Side-chain replacements in a nanobody against an acyl carrier protein

The target was an acyl carrier protein from Streptomyces: MTSTMANSQQTTADKDELRAIVARVLELGTEEVTDDAGFRDDLGVDSLALLEIATQIEAAFGVSLTDDDISAADTLDEIQQLLDKARRSDS

The starting nanobody, numbered sequentially along its chain, was: DVQLVESGGGVVQPGGSLRLSCVASGYTVSDGATGWYRQAPGKEREKVAHILSNGRTGYADSAKGRFTISRDESKNTVYLQMNSLRPEDTAAYYCRAYVFRLRRSYWGQGTLVTVSS

The two are predicted to dock like this:
């Protein structure tokens, strides 16, 4: 129970921090960066901008993300999946 | 008004070197991400290298070990140093920047590199 609640709160806090990073780099409100908003189609983010966002995520969470994985991701949910994968590999 | 102006292209022999420059105006190069791209005749444009706002760089496999991207903030310029050039490097080379404050990317007009004996 305690472990399950801590993991749920950690995952929610992770996504909120990811949203804040994306919103800050793009100078958007956090309400514009929804979980499934397309970075390219909905938010106008290109591949260079996405790589820059990734560097801030790597710094914030202490993980390493490949340029290829980041370039393939298009939503906040997909970035969360990459973060979860990276943490599993680094532990 | 954002502009990117490439220069430094030319004709060189195989094994030679060239240094390309991308002079930016209308924003500061450290407030964005910059990439060098190239397009050979009949081929798709491909990224060769990038440099991010924090200075982190990345390279395509075809460029690793031969090309170095860098920037000089005092001249607001991003460079591509190209060494050990081969005929396969012949292409038009383009600078591209994503300017975070403007939420937009920009392209330069290109500079031609020809590697031939």
């Amino acid at each position: 129970m305690t472990s399950t609640m801590a993991n749920s709160q950690q995952t929610t806090a992770d996504k909120d921090e990811l949203r804040a990073i994306v919103a800050r780099v793009l100078e958007l409100g956090t309400e514009e960066v929804t979980d499934d908003a397309g970075f390219r189609d909905d938010l106008g983010v290109d591949s260079l901008a996405l790589l820059e966002i990734a560097t801030q995520i790597e710094a914030a969470f202490g993980v390493s993300l490949t340029d290829d994985d980041i370039s393939a991701a298009d939503t906040l949910d997909e970035i969360q999946q990459l973060l979860d994968k990276a943490r599993r590999s680094d532990s | 008004d954002v502009q990117l102006v490439e220069s430094g292209g030319g004709v060189v022999q195989p094994g030679g070197s060239l240094r390309l420059s991308c002079v930016a105006s209308g924003y500061t190069v450290s407030d964005g991400a910059t990439g060098w791209y190239r397009q050979a005749p009949g081929k798709e444009r491909e990224k060769v290298a990038h440099i991010l706002s924090n200075g982190r760089t990345g390279y395509a496999d075809s460029a690793k070990g031969r090309f170095t991207i860098s920037r000089d903030e005092s001249k607001n310029t991003v460079y591509l140093q190209m060494n050990s050039l081969r005929p396969e490097d012949t292409a038009a080379y383009y600078c591209r920047a994503y300017v975070f404050r403007l939420r937009r990317s920009y392209w330069g007009q290109g500079t031609l590199v020809t590697v031939s004996s």

All structures and effects on binding were computed rather than measured.

The first design replaced S with H at position 53 in CDR2 and R with L at position 103 in CDR3. S53 had hydrogen-bonded to target E52, and R103 had rested against target E27 and L28. Carrying both replacements, the binder was about unchanged in predicted binding, so the starting nanobody remained the current lead. H53 kept the hydrogen bonds and added packing on target E52, while L103 touched only E27, so a small gain may have offset a small loss.

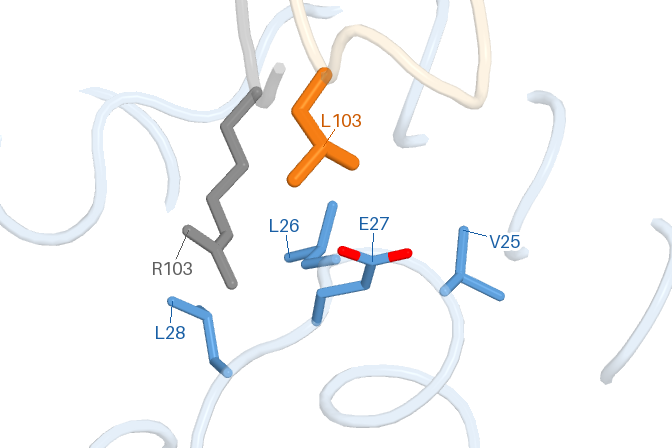
R to L at position 103 near target V25, L26, E27 and L28, with the old side chain gray, the new one orange and the target blue. Each close-up shows one of several predicted models, with close polar atoms joined by dashes; some don't hold up in repeat predictions, and the text doesn't count them.

The next design combined G to S at position 58, a CDR2 site without steady target contact, with R to Q at position 103, beside target E27 and L28. With this pair, predicted binding worsened. No reliable pose emerged, so neither replacement could be singled out.

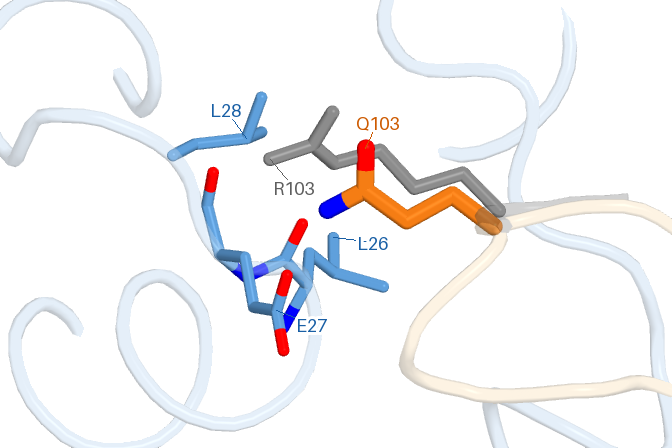
R to Q at position 103, overlaid on the lead's pose beside target L26, E27 and L28.

A33 in CDR1, which packed against target L48, was changed from A to E. In this variant, the modelled bond with the target was far weaker than in the current lead. Its placement was uncertain, but a larger, negative side chain would plausibly fit poorly beside a leucine on an acidic surface.

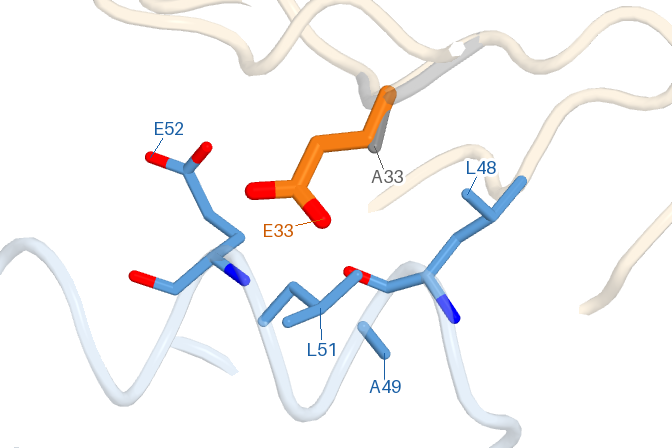
A to E at position 33, overlaid near target L48, A49, L51 and E52.

Two CDR3 replacements followed, Y to F at position 98 and R to H at position 103. Y98 had lain against target D46 and A49, and R103 against E27 and L28. The double mutant showed greatly enhanced predicted binding and became the current lead. F98 packed on target V25, L48, A49 and E52, while H103 kept E27 and hydrogen-bonded to the V25 backbone. Binder A33 also gained a backbone hydrogen bond to target E52. Losing the hydroxyl may have let the ring settle into a largely nonpolar patch, though the credit belonged to the pair.

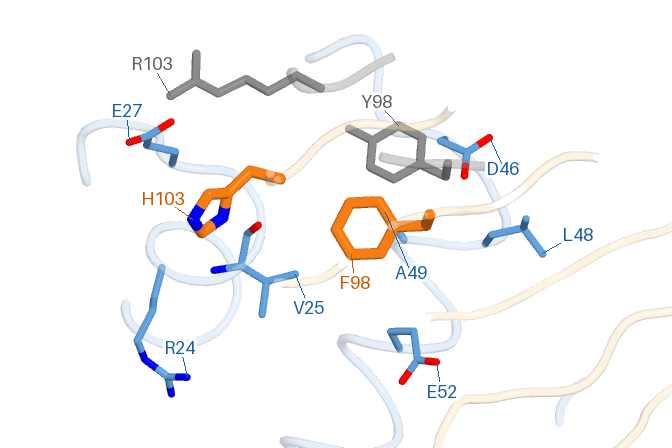
Y to F at position 98 and R to H at position 103, with target V25, E27, D46, L48, A49 and E52.

R56 in CDR2 formed salt bridges with target E58 and D67, and was changed from R to K. The resulting interaction was predicted to lose much strength against the current lead. K56 reached only E58, and binder A33, F98 and F100 lost contacts too. Arginine's broad guanidinium group probably spanned the two acids better than lysine's single amine could.

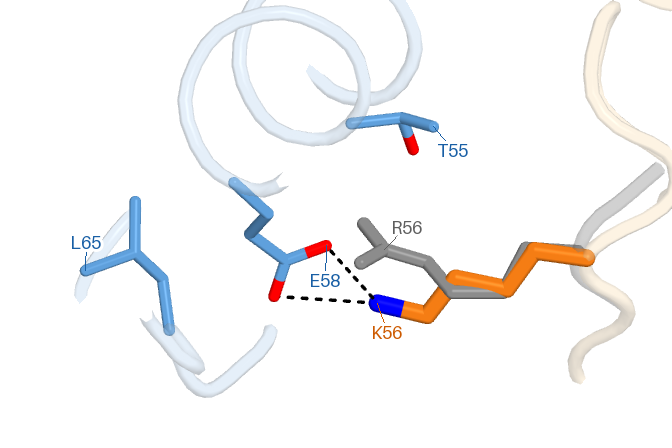
R to K at position 56 near target T55, E58 and L65, with the old binder laid onto the new pose.

The replacement G to T at position 58 altered a residue that only grazed target D67. The variant's modelled engagement with the target faded sharply, leaving no dependable pose. Glycine may have been needed for its small size or its backbone flexibility.

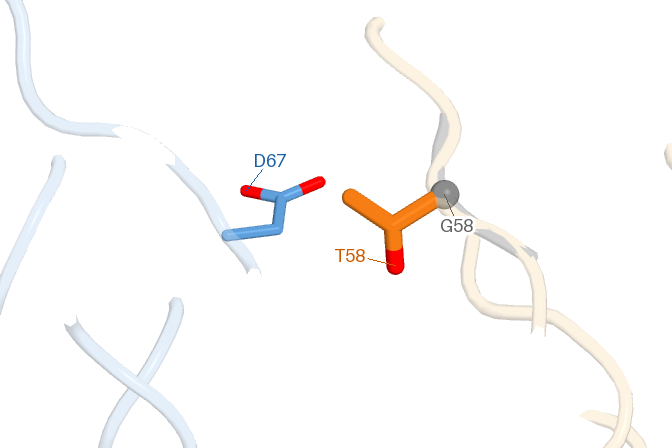
G to T at position 58, overlaid beside target D67.

Another design paired A to L at position 33 with H to V at position 103. A33 had contacted target L48 and E52, and H103 the target's E27 and V25 backbone. Carrying these, the binder was severely impaired in predicted binding and could not be placed with confidence. Leucine may have crowded the interface, and valine has no side-chain group for hydrogen bonding, but the effects were not separated.

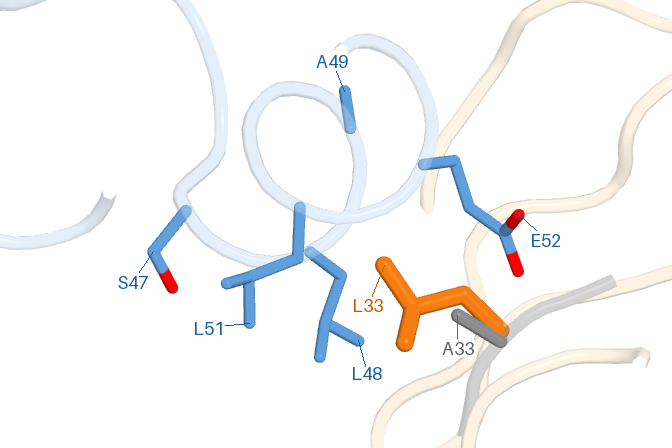
A to L at position 33, overlaid near target S47, L48, A49, L51 and E52.

In CDR2, L to F at position 52 accompanied S to A at position 53. Binder L52 had packed on target L51, and S53 had hydrogen-bonded to target E52. Computed binding worsened greatly, and no convincing pose was found. Either the bulkier ring or the missing serine hydroxyl could have been responsible.

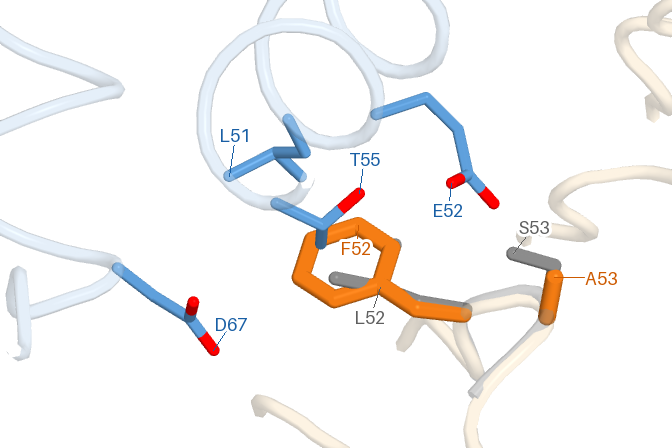
L to F at position 52 and S to A at position 53, overlaid near target L51, E52, T55 and D67.

A to T at position 33 put a small, branched residue where alanine had packed on target L48 and E52 and made a backbone hydrogen bond to the latter. In this variant, the predicted bond with the target was much weaker than in the current lead. T33 still touched L48 and hydrogen-bonded to E52, but the backbone bond and the packing on E52 disappeared. Together with the glutamate and leucine results, this suggested little room beyond a methyl group.

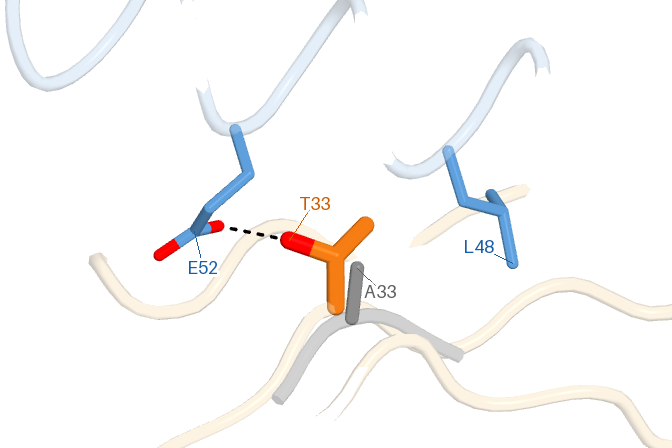
A to T at position 33, with target L48 and E52.

Next came T to Y at position 34 and S to K at position 105. T34 in CDR1 had scarcely met target L48, whereas S105 in CDR3 had hydrogen-bonded to target D46. This mutant's predicted binding was diminished. Y34 stayed marginal, and K105 bonded to the target's G44 backbone instead of D46. Binder N54 and H103 gained packing, but A33 and H103 lost hydrogen bonds and F100 left target E52. The added positive charge apparently did not compensate for this rearrangement.

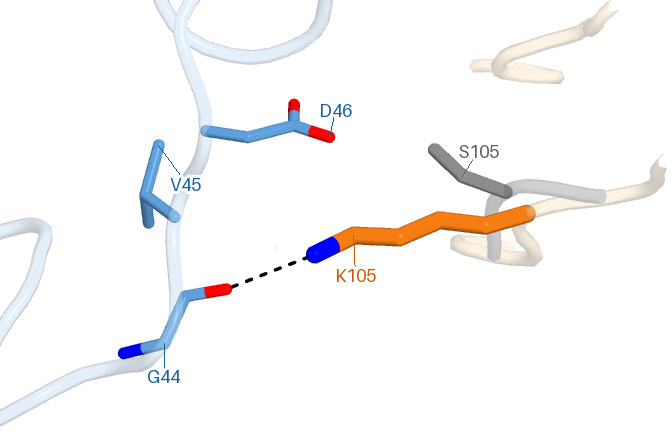
S to K at position 105, with target G44, V45 and D46.

L to F at position 52 was then combined with G to Y at position 58, where the old residues had packed on target L51 and brushed target D67, respectively. The interaction was predicted to lose considerable strength against the current lead, with no trustworthy pose. Two new rings may have overfilled this region, although threonine alone at position 58 had been similarly costly.

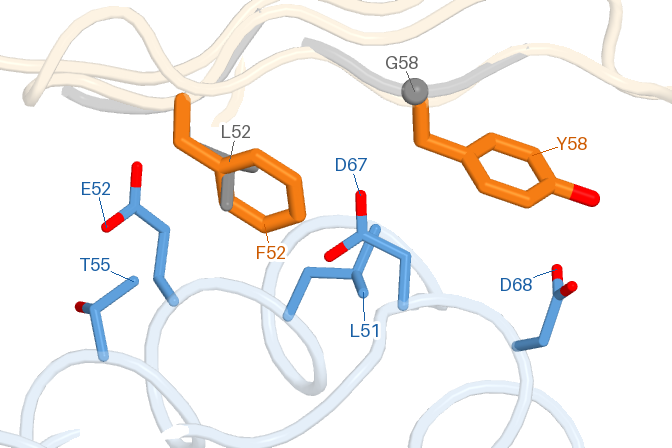
L to F at position 52 and G to Y at position 58, overlaid near target L51, E52, T55, D67 and D68.

A further design made R to L at position 56 and F to K at position 98. R56 had paired with target E58 and D67, and F98 had covered target V25, L48, A49 and E52. Predicted engagement faded steeply, and the pose was unresolved. Both changes were plausible causes, since one removed a charge from beside two acids and the other put a charge on a mostly nonpolar patch.

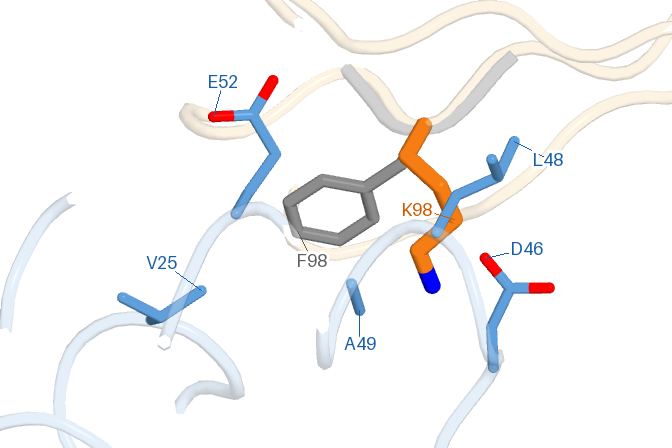
F to K at position 98, overlaid near target V25, D46, L48, A49 and E52.

G35 in CDR1, in slight contact with target L48, was changed from G to T. Carrying threonine, the binder was heavily impaired in computed binding and had no well-defined pose. The absence of a side chain may have been what left space for the target's leucine.

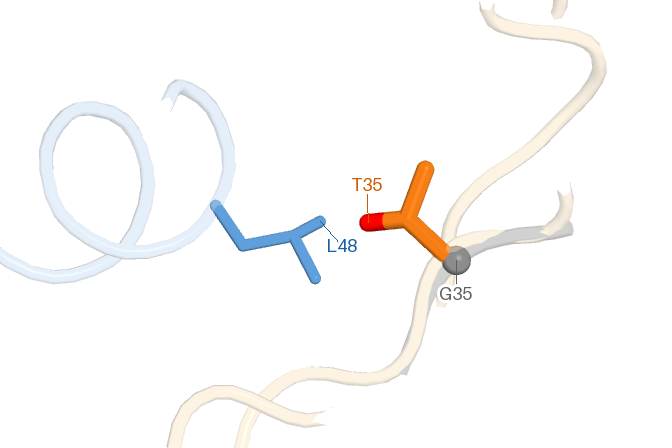
G to T at position 35, overlaid beside target L48.

F100 in CDR3 lay against target V25 and E52, and was changed from F to L. Predicted binding improved, and this design became the current lead. L100 kept only the E52 contact, while binder H103 gained packing on target L26. The smaller side chain may have let the loop settle better, though the contacts did not clearly explain the gain.

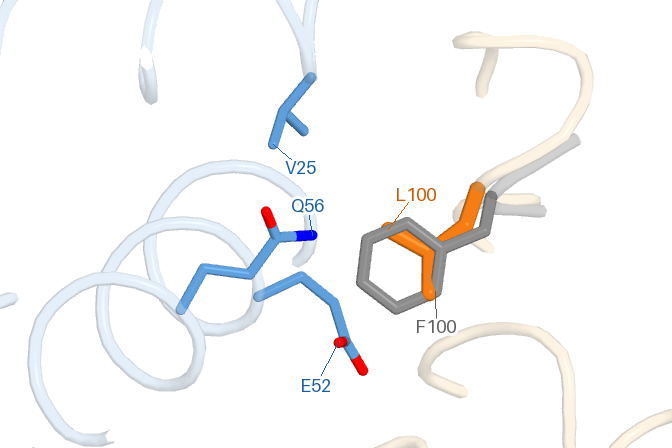
F to L at position 100, with target V25, E52 and Q56.

G to F at position 35 was tried with S to N at position 53. G35 had just reached target L48, and S53 had hydrogen-bonded to target E52. In this variant, the expected bond with the target was far weaker than in the current lead, and no pose was credible. Crowding at position 35 would fit the threonine result, but asparagine might also have contributed.

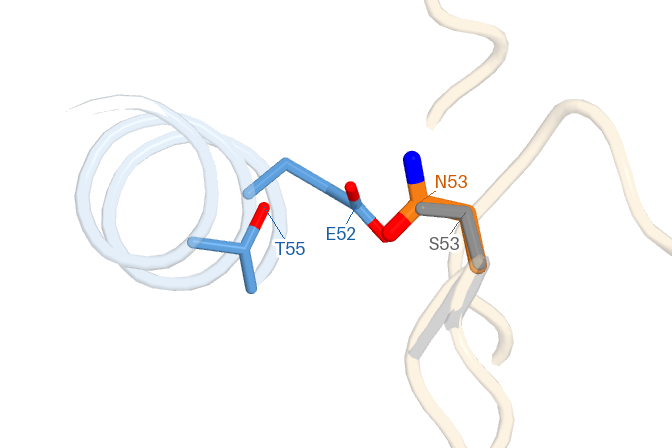
S to N at position 53, overlaid near target E52 and T55.

F to S at position 98 replaced the ring that rested on target V25, L48, A49 and E52. The mutant's modelled binding was greatly diminished. S98 touched only L48. Although binder L100 picked up target V25, binder A33 and Y37 lost hydrogen bonds to target E52 and S47, and R96 lost packing on target D46. The ring thus seemed to support its neighbours' contacts as well as its own.

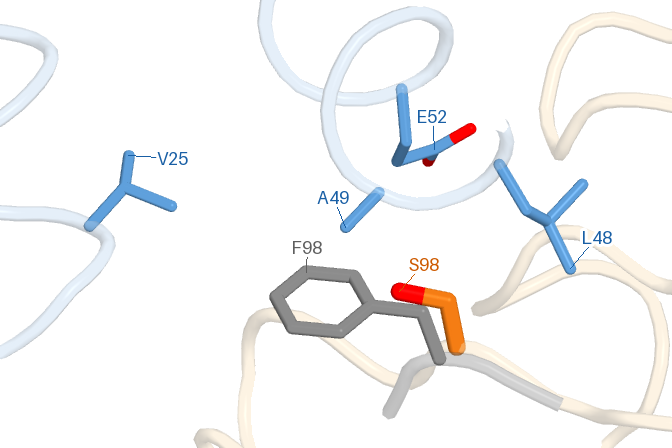
F to S at position 98, with target V25, L48, A49 and E52.

F to V at position 98 put a smaller nonpolar residue against the same patch. This interaction was predicted to lose a great deal of strength against the current lead. V98 retained target L48, A49 and E52 but missed V25. Binder L52 and L100 gained packing, yet A33, Y37 and R96 suffered the same losses as with serine. Hydrophobicity alone appeared insufficient without the ring's size and shape.

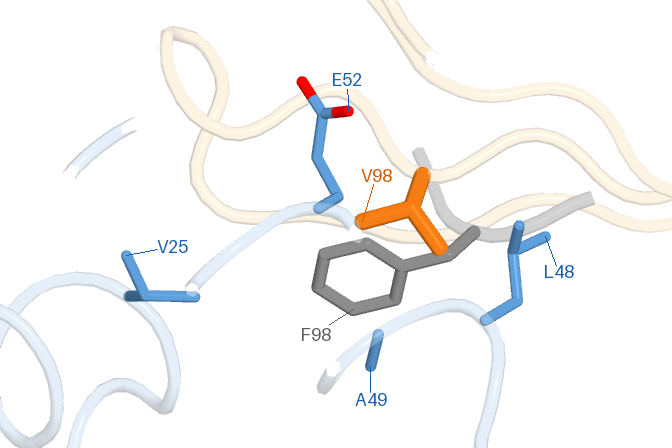
F to V at position 98, with target V25, L48, A49 and E52.

Binder L52, which packed on target L51, was changed from L to R. Predicted engagement with the target intensified, making this the current lead. R52 kept the L51 contact and formed salt bridges with target E58 and D67. Binder N54 gained packing on target T55, while A33 lost its backbone hydrogen bond. Arginine probably suited the site because its aliphatic stem could stand in for leucine while its charged tip reached the acids.

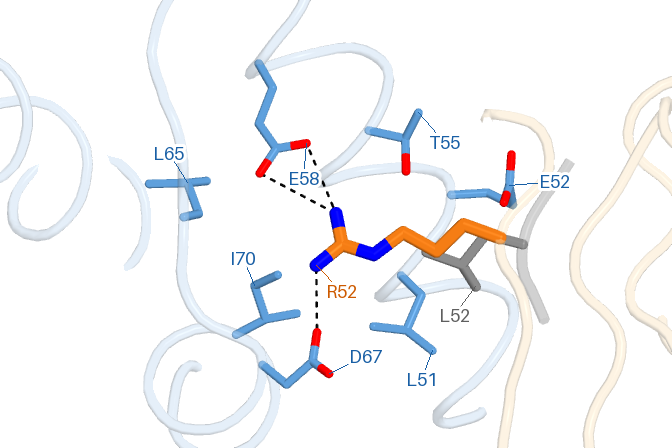
L to R at position 52, with target L51, E52, T55, E58 and D67.

F to I at position 98 was paired with L to N at position 100. F98 had spanned target V25, L48, A49 and E52, and L100 had packed on E52. Carrying both, the binder was greatly impaired in predicted binding. I98 held only L48 and A49, N100 hardly reached E52, and binder A33, Y37 and H103 lost contacts. This echoed the other losses of the ring, although asparagine's share was unknown.

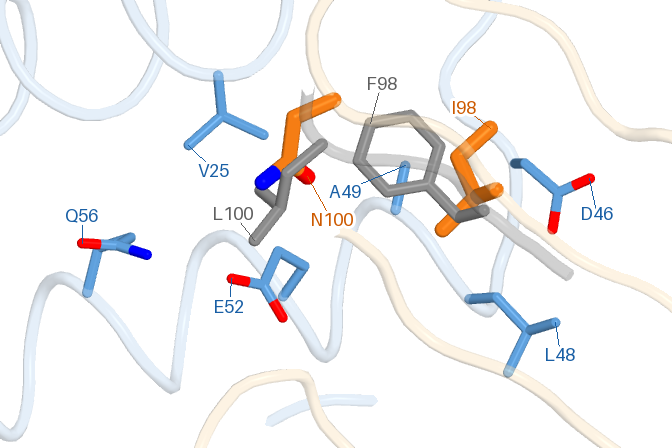
F to I at position 98 and L to N at position 100, with target V25, L48, A49 and E52.

The best design carried L to R at position 52, Y to F at position 98, F to L at position 100 and R to H at position 103. It had a confidently modelled interface and was predicted to bind far better than the starting nanobody.

Its sequence was: DVQLVESGGGVVQPGGSLRLSCVASGYTVSDGATGWYRQAPGKEREKVAHIRSNGRTGYADSAKGRFTISRDESKNTVYLQMNSLRPEDTAAYYCRAFVLRLHRSYWGQGTLVTVSS

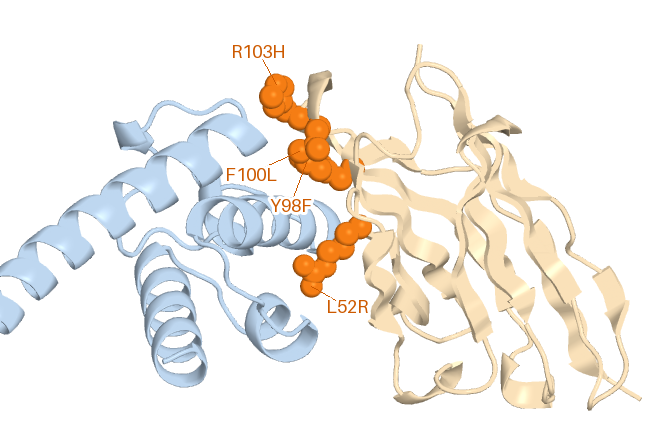
The final complex, with the target pale blue, the binder pale orange and the replaced side chains as orange spheres.

Overall, the predictions favored a nonpolar centre bordered by polar and positive groups. At the centre, binder F98 covered target V25, L48, A49 and E52, with leucine preferred to phenylalanine at position 100. Binder R52 and R56 met the acidic patch, R52 pairing with target E58 and D67 and R56 with E58, while binder R96 paired with target D46. Hydrogen bonds ran from binder S53 to target E52, H103 to the target's R24 and V25 backbone, Y37 to target S47, H50 to target D67 and S105 to target D46, though none was tested by a lone replacement. The predictions argued against replacing the ring at position 98 with a smaller or charged residue, substituting lysine for R56, or enlarging binder A33, G35 or G58, whose small size seemed to let the two surfaces close together.